# Tuning a minibinder against a Lentilactobacillus DUF3892 protein

The surface this binder covers is made of a helical face and the strands beside it, where nonpolar side chains lie among charged and polar ones. It belongs to a DUF3892 domain-containing protein from Lentilactobacillus. The binder has 79 residues and two helices.

Target sequence: MIHQIVAIRLRTYSKGKQASPENIDLIKQASGKIELIQATAANIIRGDHYFYILGNGTYEITYDYDHDNALYIKTKNSLSRHDRLLDLPRI

Starting binder: SLSPAEKDRRIRQLSRSFNAKFRAAVEEAARLRRRAERRFGVGPGGKSPEVDREVFPALSYMAEQIVESEDAKFDALLA

Predicted structure:
């Protein structure tokens, strides 16, 4: 299946810190469904495709593990510090 | 009737549960990969379509099982 992400939420203890994709804990799909980031990552592992639209661009999502082996999502082929995913509206 | 702080705590607990289950699935997939590497004569960590064809379906199945068990908990939390 193919899903559009329209909004993200950062963990509550990210106030005042520079955001990174590893700080995302929830996403909202265009359908209105809100998902745990781990469920999103698991669906990508199962073969689902996630994307978002920002400006004139369409961006594909992938998953990865941080240095604590926690699942997170990011824009495919992006440098993590400047990931456009972080520019989406907040939930 | 949970407070926002209590909902956040429960979300963090579910996230940790998800991560623990995926870590176990990744460890099992790693064991399957080592067996397949020996069977196909591929060095550890070497790229091999034959090895990937055995490992990816197993990881995908385990991911499906984890999602089925945990999404219901998350949906109930949001209700």
């Amino acid at each position: 299946m193919i899903h559009q992400i329209v909004a993200i939420r950062l963990r509550t203890y990210s106030k005042g810190k520079q955001a990174s994709p590893e700080n995302i804990d929830l996403i909202k799909q265009a359908s209105g469904k809100i998902e745990l980031i781990q469920a999103t990552a698991a669906n990508i592992i199962r073969g689902d495709h996630y994307f978002y639209i920002l400006g004139n661009g369409t961006y594909e999502i992938t998953y990865d593990y941080d240095h604590d082996n926690a699942l997170y999502i990011k824009t495919k082929n992006s440098l993590s510090r400047h990931d456009r995913l972080l520019d989406l509206p907040r939930i | 009737s949970l407070s926002p702080a209590e909902k956040d705590r429960r979300i963090r607990q579910l996230s940790r549960s998800f991560n623990a289950k995926f870590r176990a699935a990744v460890e099992e997939a790693a064991r399957l990969r080592r067996r397949a590497e020996r069977r196909f004569g591929v060095g550890p960590g070497g790229k091999s379509p034959e090895v990937d064809r055995e490992v990816f379906p197993a990881l995908s199945y385990m991911a499906e099982q984890i999602v089925e068990s945990e999404d219901a908990k998350f949906d109930a939390l949001l209700a």

Every structure and effect described here comes from comparing computational predictions, and none has been measured. Each mutant is judged against the parent sequence, meaning the best design so far.

## N19D

The starting binder has no reliable placement on the target, so the partners of N19 in helix 1 are unknown. What does a negative charge do here?

Result: The substitution is predicted to be neutral and is not kept. D19 hydrogen-bonds to target Q38 and touches A70, without any clear advantage.

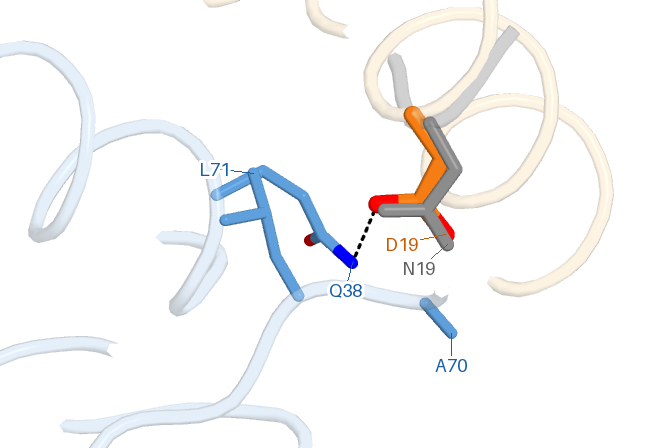
N19D near target Q38, A70 and L71, with the old side chain gray, the new one orange and target residues blue. Here and below, any dashes link polar atoms that lie close in one sampled model; only those that persist from model to model count as bonds in the text.

## F74L

F74, in helix 2, likewise has no dependable contacts to inspect. What happens when leucine replaces its aromatic ring?

Result: The modelled interaction gets much stronger, and F74L enters the parent sequence. L74 nestles against target strand residues L26, I34, E35 and L36. A smaller, branched side chain probably fits this largely nonpolar patch better than a rigid ring.

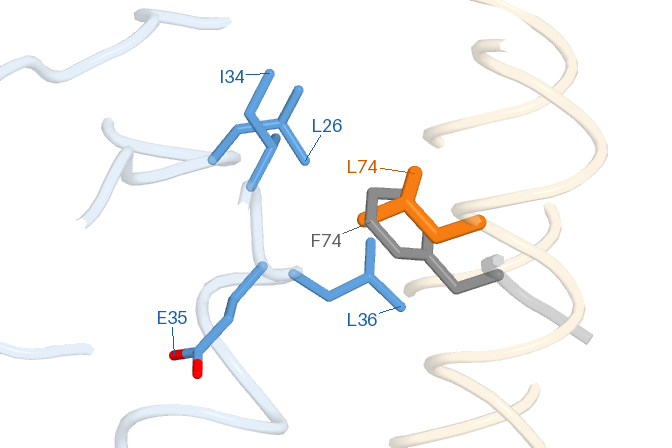
F74L with target L26, I34, E35 and L36.

## A63L

A63 in helix 2 rests against target R46. How does a larger nonpolar side chain fare?

Result: A63L is predicted to be beneficial and is carried forward. Leucine reaches target A42 and I45 as well as R46. Covering more of that helix plausibly outweighs the contacts that binder R12 and L74 give up.

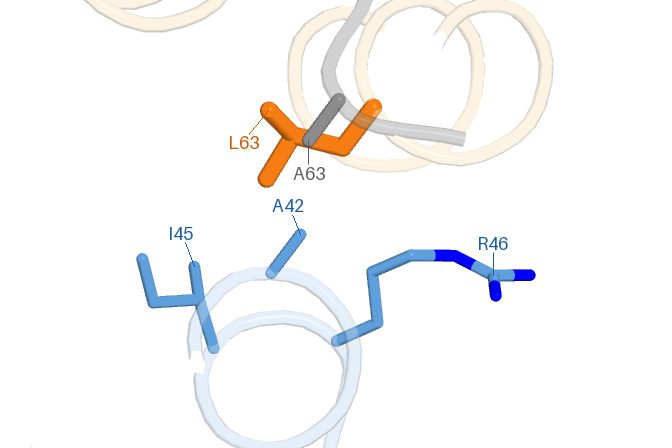
A63L with target A42, I45 and R46.

## D8E/I11P/D71E

In helix 1, D8 forms a salt bridge with target R9 and a hydrogen bond with T12, while I11 touches target D25 and L26. In helix 2, D71 pairs with target K33. What do two longer acids and a proline do?

Result: The modelled interaction gets far weaker, so the parent stands. Both salt bridges survive, but E8 approaches the like-charged target D25, and E71 the like-charged E35. P11 loses isoleucine's partners and may distort its helix. Any of these could contribute.

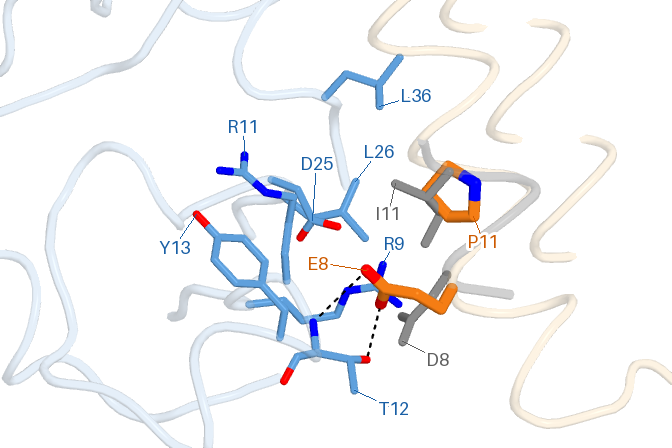
D8E/I11P with target residues including R9, T12, D25 and L26.

## I11T/L63Q/L78E

Binder I11 lies against target D25 and L26, binder L63 against A42, I45 and R46, and L78, at the end of helix 2, against target I34. What if all three become polar?

Result: The mutant is predicted to be strongly deleterious and is dropped. The binder can no longer be placed reliably. Losing nonpolar contact at several sites is the likely cause, though the substitutions' shares cannot be separated.

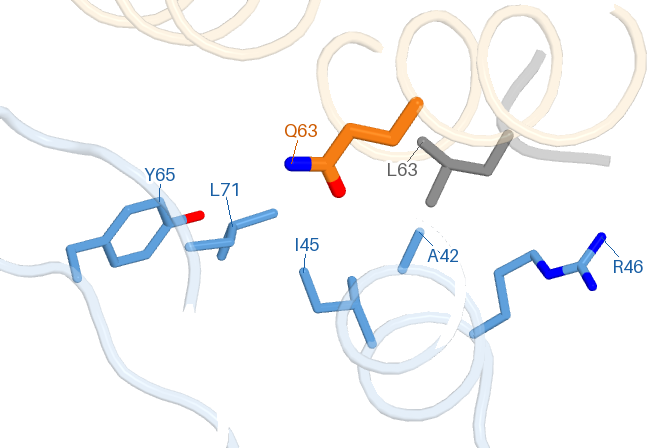
L63Q with target A42, I45, R46, Y65 and L71.

## D8N/R12I/N19W

Along helix 1, D8 engages target R9 and T12, and R12 touches target Y13. N19 meets target A70 and hydrogen-bonds to the L71 backbone. How do two lost charges and a bulky ring play out?

Result: A much weaker modelled interaction rules this mutant out. N8 keeps only a hydrogen bond to target R9, and I12 has no steady partner. W19 touches target N69 and A70 but lacks the backbone bond. These losses may add up, but none is tested alone.

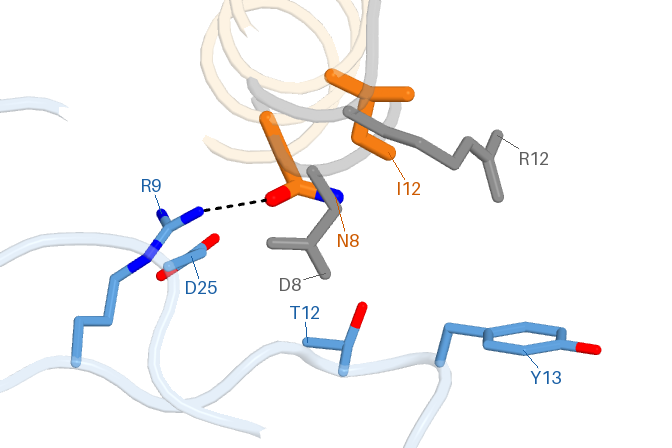
D8N/R12I with target R9, T12, Y13 and D25.

## E37Q/F56H/P57A

F56 in helix 2 leans on target R46, while its neighbor P57 and helix 1's E37 make no lasting target contact. What comes of changing all three?

Result: The modelled interaction is essentially unchanged, and the parent stays. H56 hydrogen-bonds to the backbone of target I45, while binder S60 loses its bonds to target R46, possibly an even trade.

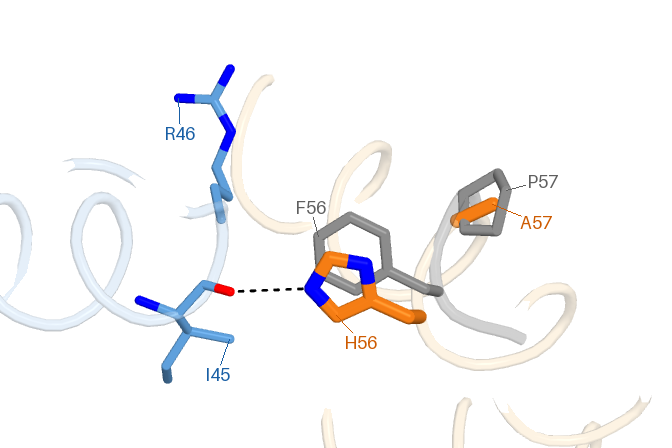
F56H/P57A with target I45 and R46.

## L59W

L59 in helix 2 only grazes target I45. Does tryptophan make a difference?

Result: L59W is predicted to be neutral and is left behind. The ring makes fuller contact with I45, but binder N19 loses its hydrogen bond to target L71, which may offset any gain.

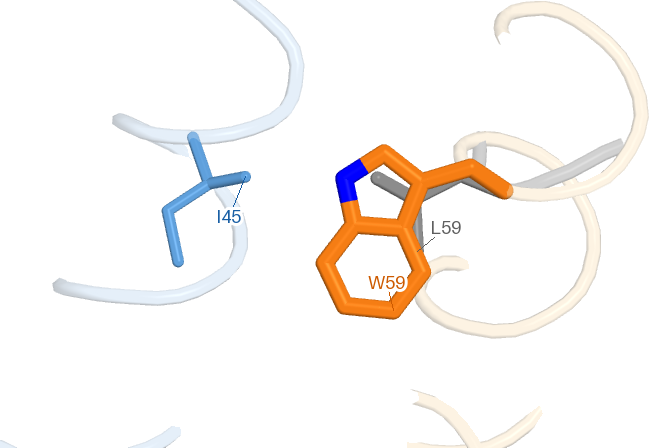
L59W with target I45.

## D8S/D71Q/L77V

Binder D8 and D71 form salt bridges with target R9 and K33, respectively, while L77 in helix 2 has no steady partner. What follows from removing both charges and shortening the leucine?

Result: The modelled interaction gets stronger, and all three substitutions join the parent sequence. S8 hydrogen-bonds to target R9 and T12. Q71 lies along target K33 and E35 and bonds to the I34 backbone, while V77 stays out of contact. Uncharged polar groups may suit these sites because the target's acidic D25 and E35 are nearby, but the credit belongs to the set.

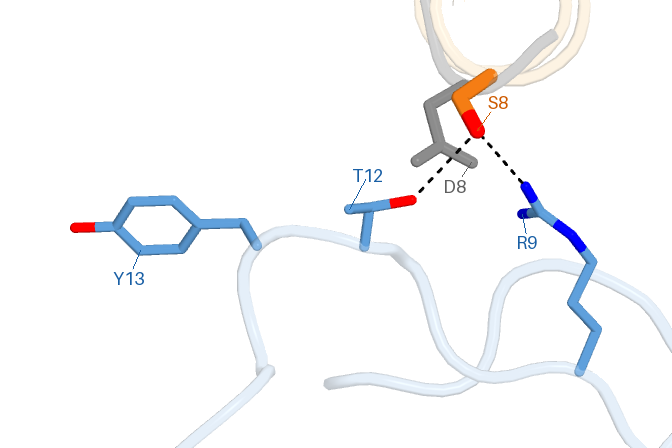
D8S with target R9, T12 and Y13.

## N19D in the current parent

Binder N19 now touches target A70 and hydrogen-bonds to the L71 backbone. Does aspartate behave differently in this setting?

Result: Again the prediction is neutral, and N19 stays. D19 preserves both contacts and adds one with target Q38, while binder L14 and F22 each lose a partner. Its similar shape probably lets it stand in for asparagine.

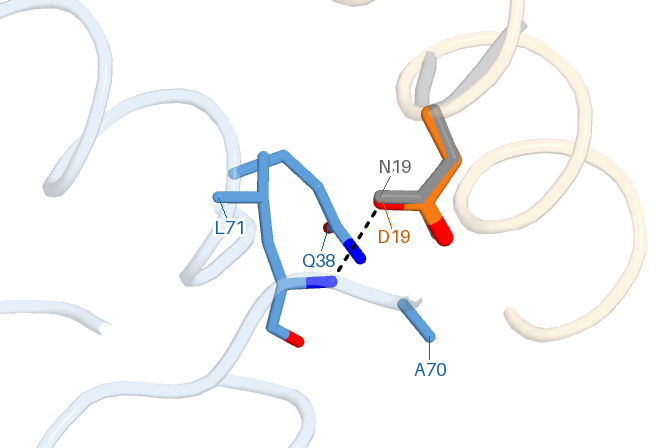
N19D with target Q38, A70 and L71.

## R23Y

R23 in helix 1 just brushes target N69. What does an aromatic side chain do here?

Result: The modelled interaction holds level, so R23 remains. Y23 lies against target Y65 and N69 and bonds to the N69 backbone, while binder L63 loses touch with target A42. Added contacts evidently need not improve the prediction.

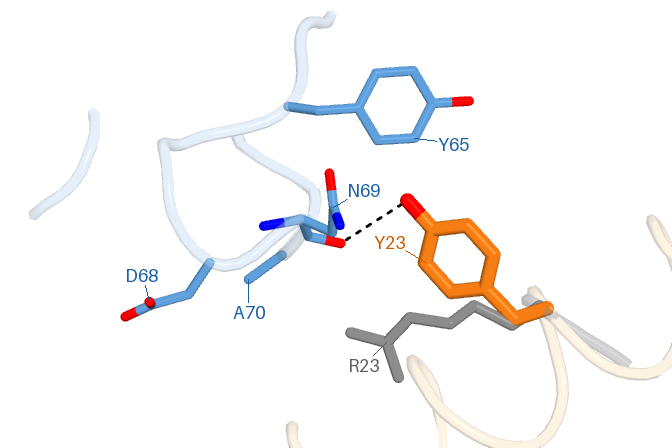
R23Y with target Y65, D68, N69 and A70.

## F22L/E64Q/Q71W

F22 in helix 1 sits among target I45, Y65 and L71. In helix 2, E64 forms a salt bridge with target R46, and Q71 contacts target K33, I34 and E35. How does the interface respond to replacing all three?

Result: The combination is predicted to be deleterious and is discarded. L22 gives up target I45 and Y65 for Q38, Q64 trades the salt bridge for a hydrogen bond, and W71 touches only K33. This mutant cannot show which loss matters.

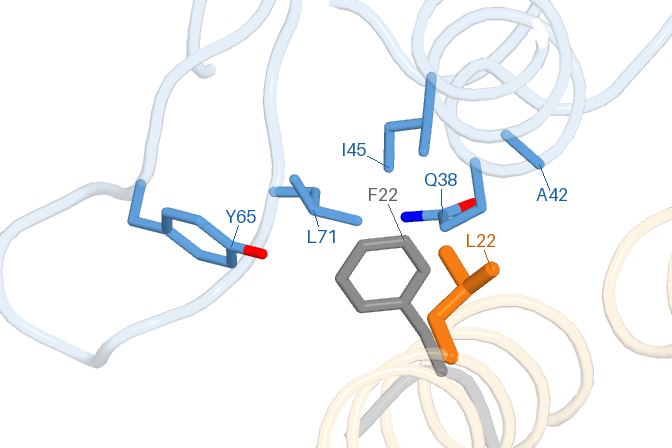
F22L with target Q38, A42, I45, Y65 and L71.

## F18V

F18 in helix 1 spans Q38, A39 and A42 on the target helix. What is the effect of the smaller valine?

Result: The modelled interaction gets weaker, and F18 is retained. V18 reaches only Q38, and binder L14 and F22 lose contact with target L36 and Y65. The ring probably fills space above the two small alanines that valine leaves empty.

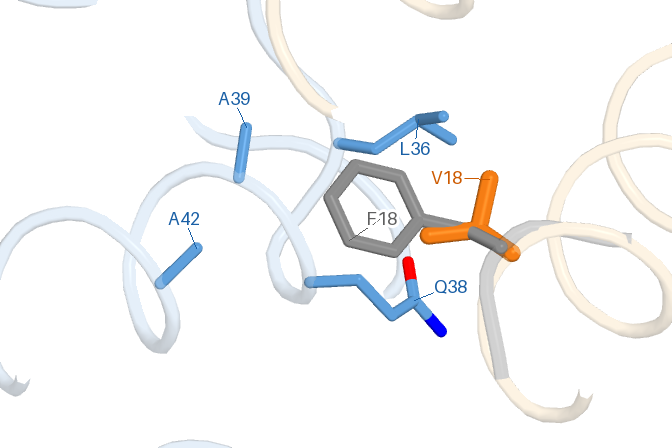
F18V with target L36, Q38, A39 and A42.

## R53A

R53 in helix 2 has no persistent contact with the target. Does trimming it to alanine matter?

Result: R53A is predicted to be neutral and is not adopted. A53 also lacks a partner, as expected for a position outside the interface.

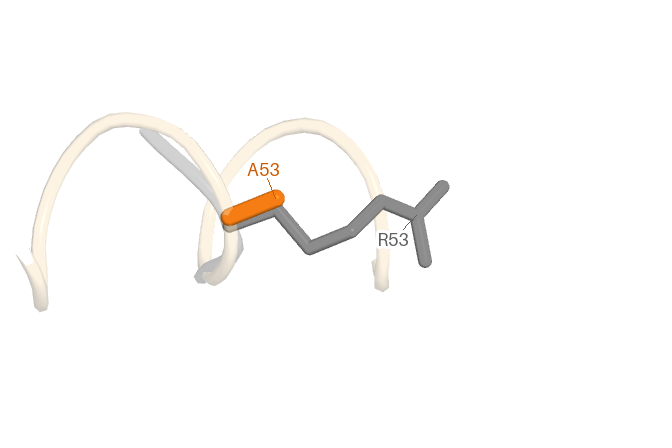
R53A, with no target residue near enough to draw.

## Q71W

Binder Q71 rests on target K33 and E35 and hydrogen-bonds to the I34 backbone. What does tryptophan do here on its own?

Result: It weakens the modelled interaction, so Q71 stays. W71 keeps only the K33 contact, suggesting that glutamine's backbone bond and slimmer shape matter. This substitution could account for the decline of F22L/E64Q/Q71W, leaving the other two unresolved.

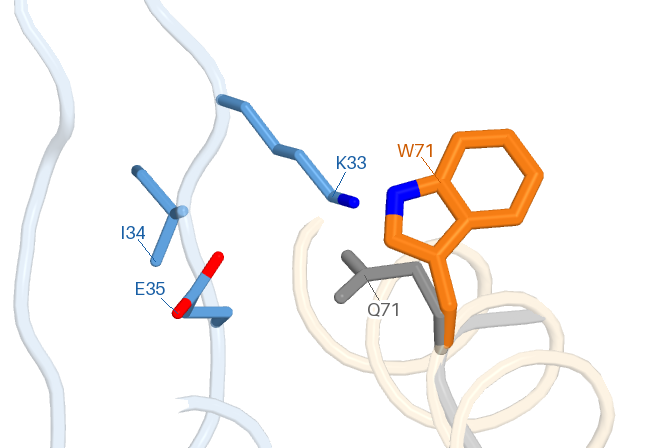
Q71W with target K33, I34 and E35.

## R23K

Binder R23 makes only glancing contact with target N69. What if lysine carries the positive charge instead?

Result: Little changes in the modelled interaction, and the parent is kept. K23 has no steady target contact. Together with R23Y, this suggests a tolerant position at the rim.

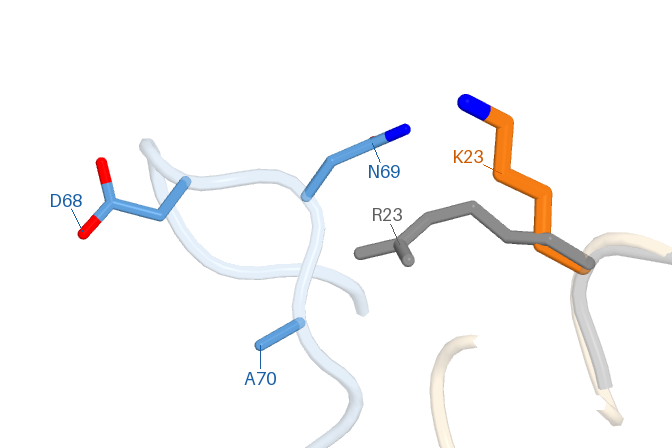
R23K with target D68, N69 and A70.

## L59P

Binder L59 sits within helix 2, just in reach of target I45. How does proline fare there?

Result: The substitution is predicted to be deleterious and is set aside. P59 has no steady partner, and binder L63 loses target A42, although other contacts appear. Proline lacks the backbone NH that helices use for hydrogen bonding, so a disturbed helix is a plausible cause.

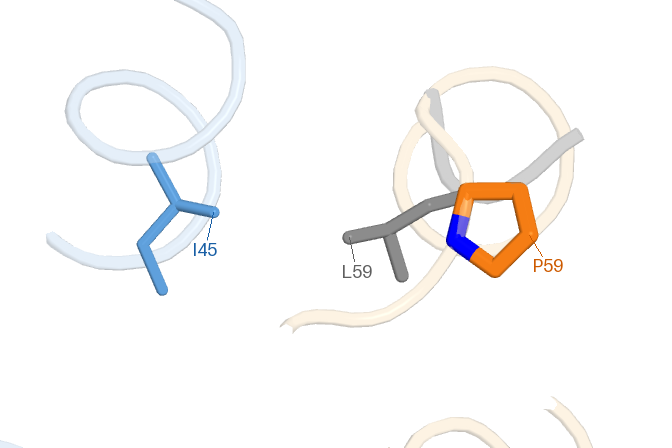
L59P with target I45.

## L59Y

What happens to the light contact between binder L59 and target I45 when tyrosine takes the position?

Result: The modelled interaction stays about the same, and L59 remains. Y59 settles against I45, much as tryptophan does. Binder L63 loses target A42 here too, so that loss alone is unlikely to explain proline's effect.

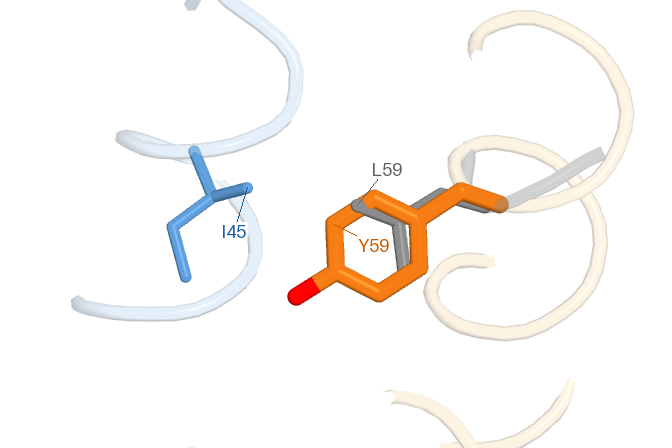
L59Y with target I45.

## The resulting design

The best design overall carries D8S/A63L/D71Q/F74L/L77V. Its interface is confidently predicted, and its modelled interaction is far stronger than that of the starting binder.

Final sequence: SLSPAEKSRRIRQLSRSFNAKFRAAVEEAARLRRRAERRFGVGPGGKSPEVDREVFPALSYMLEQIVESEQAKLDAVLA

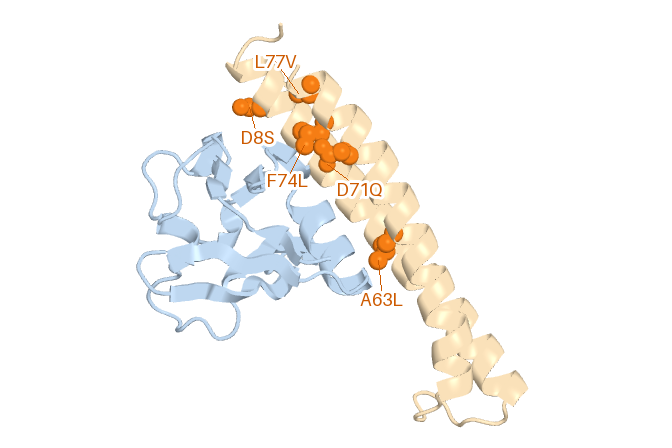
The final complex, with the target pale blue, the binder pale orange and side chains that differ from the start as orange spheres.

## What this target wants from a binder

The predictions favor well-fitted nonpolar side chains on two patches. Over the target helix, they prefer binder F18 to valine at Q38, A39 and A42, and binder L63 to alanine at A42, I45 and R46. Over the strands near target L26 and E35, they strongly prefer binder L74 to phenylalanine. Binder I11, L14, F22, V67 and L78 extend this nonpolar face, though none is tested alone.

Around these patches, the favored design uses polar groups. Binder S8 bonds to target R9 and T12, binder N19 and Q71 to the target backbone, and binder S60 and E64 to target R46. Salt bridges at binder positions 8 and 71 appear dispensable.

The predictions argue against tryptophan at binder position 71, proline within a helix as at 59, and making 11, 63 and 78 polar together. Aromatic rings at the rim positions 23 and 59 are tolerated, but bring no predicted gain.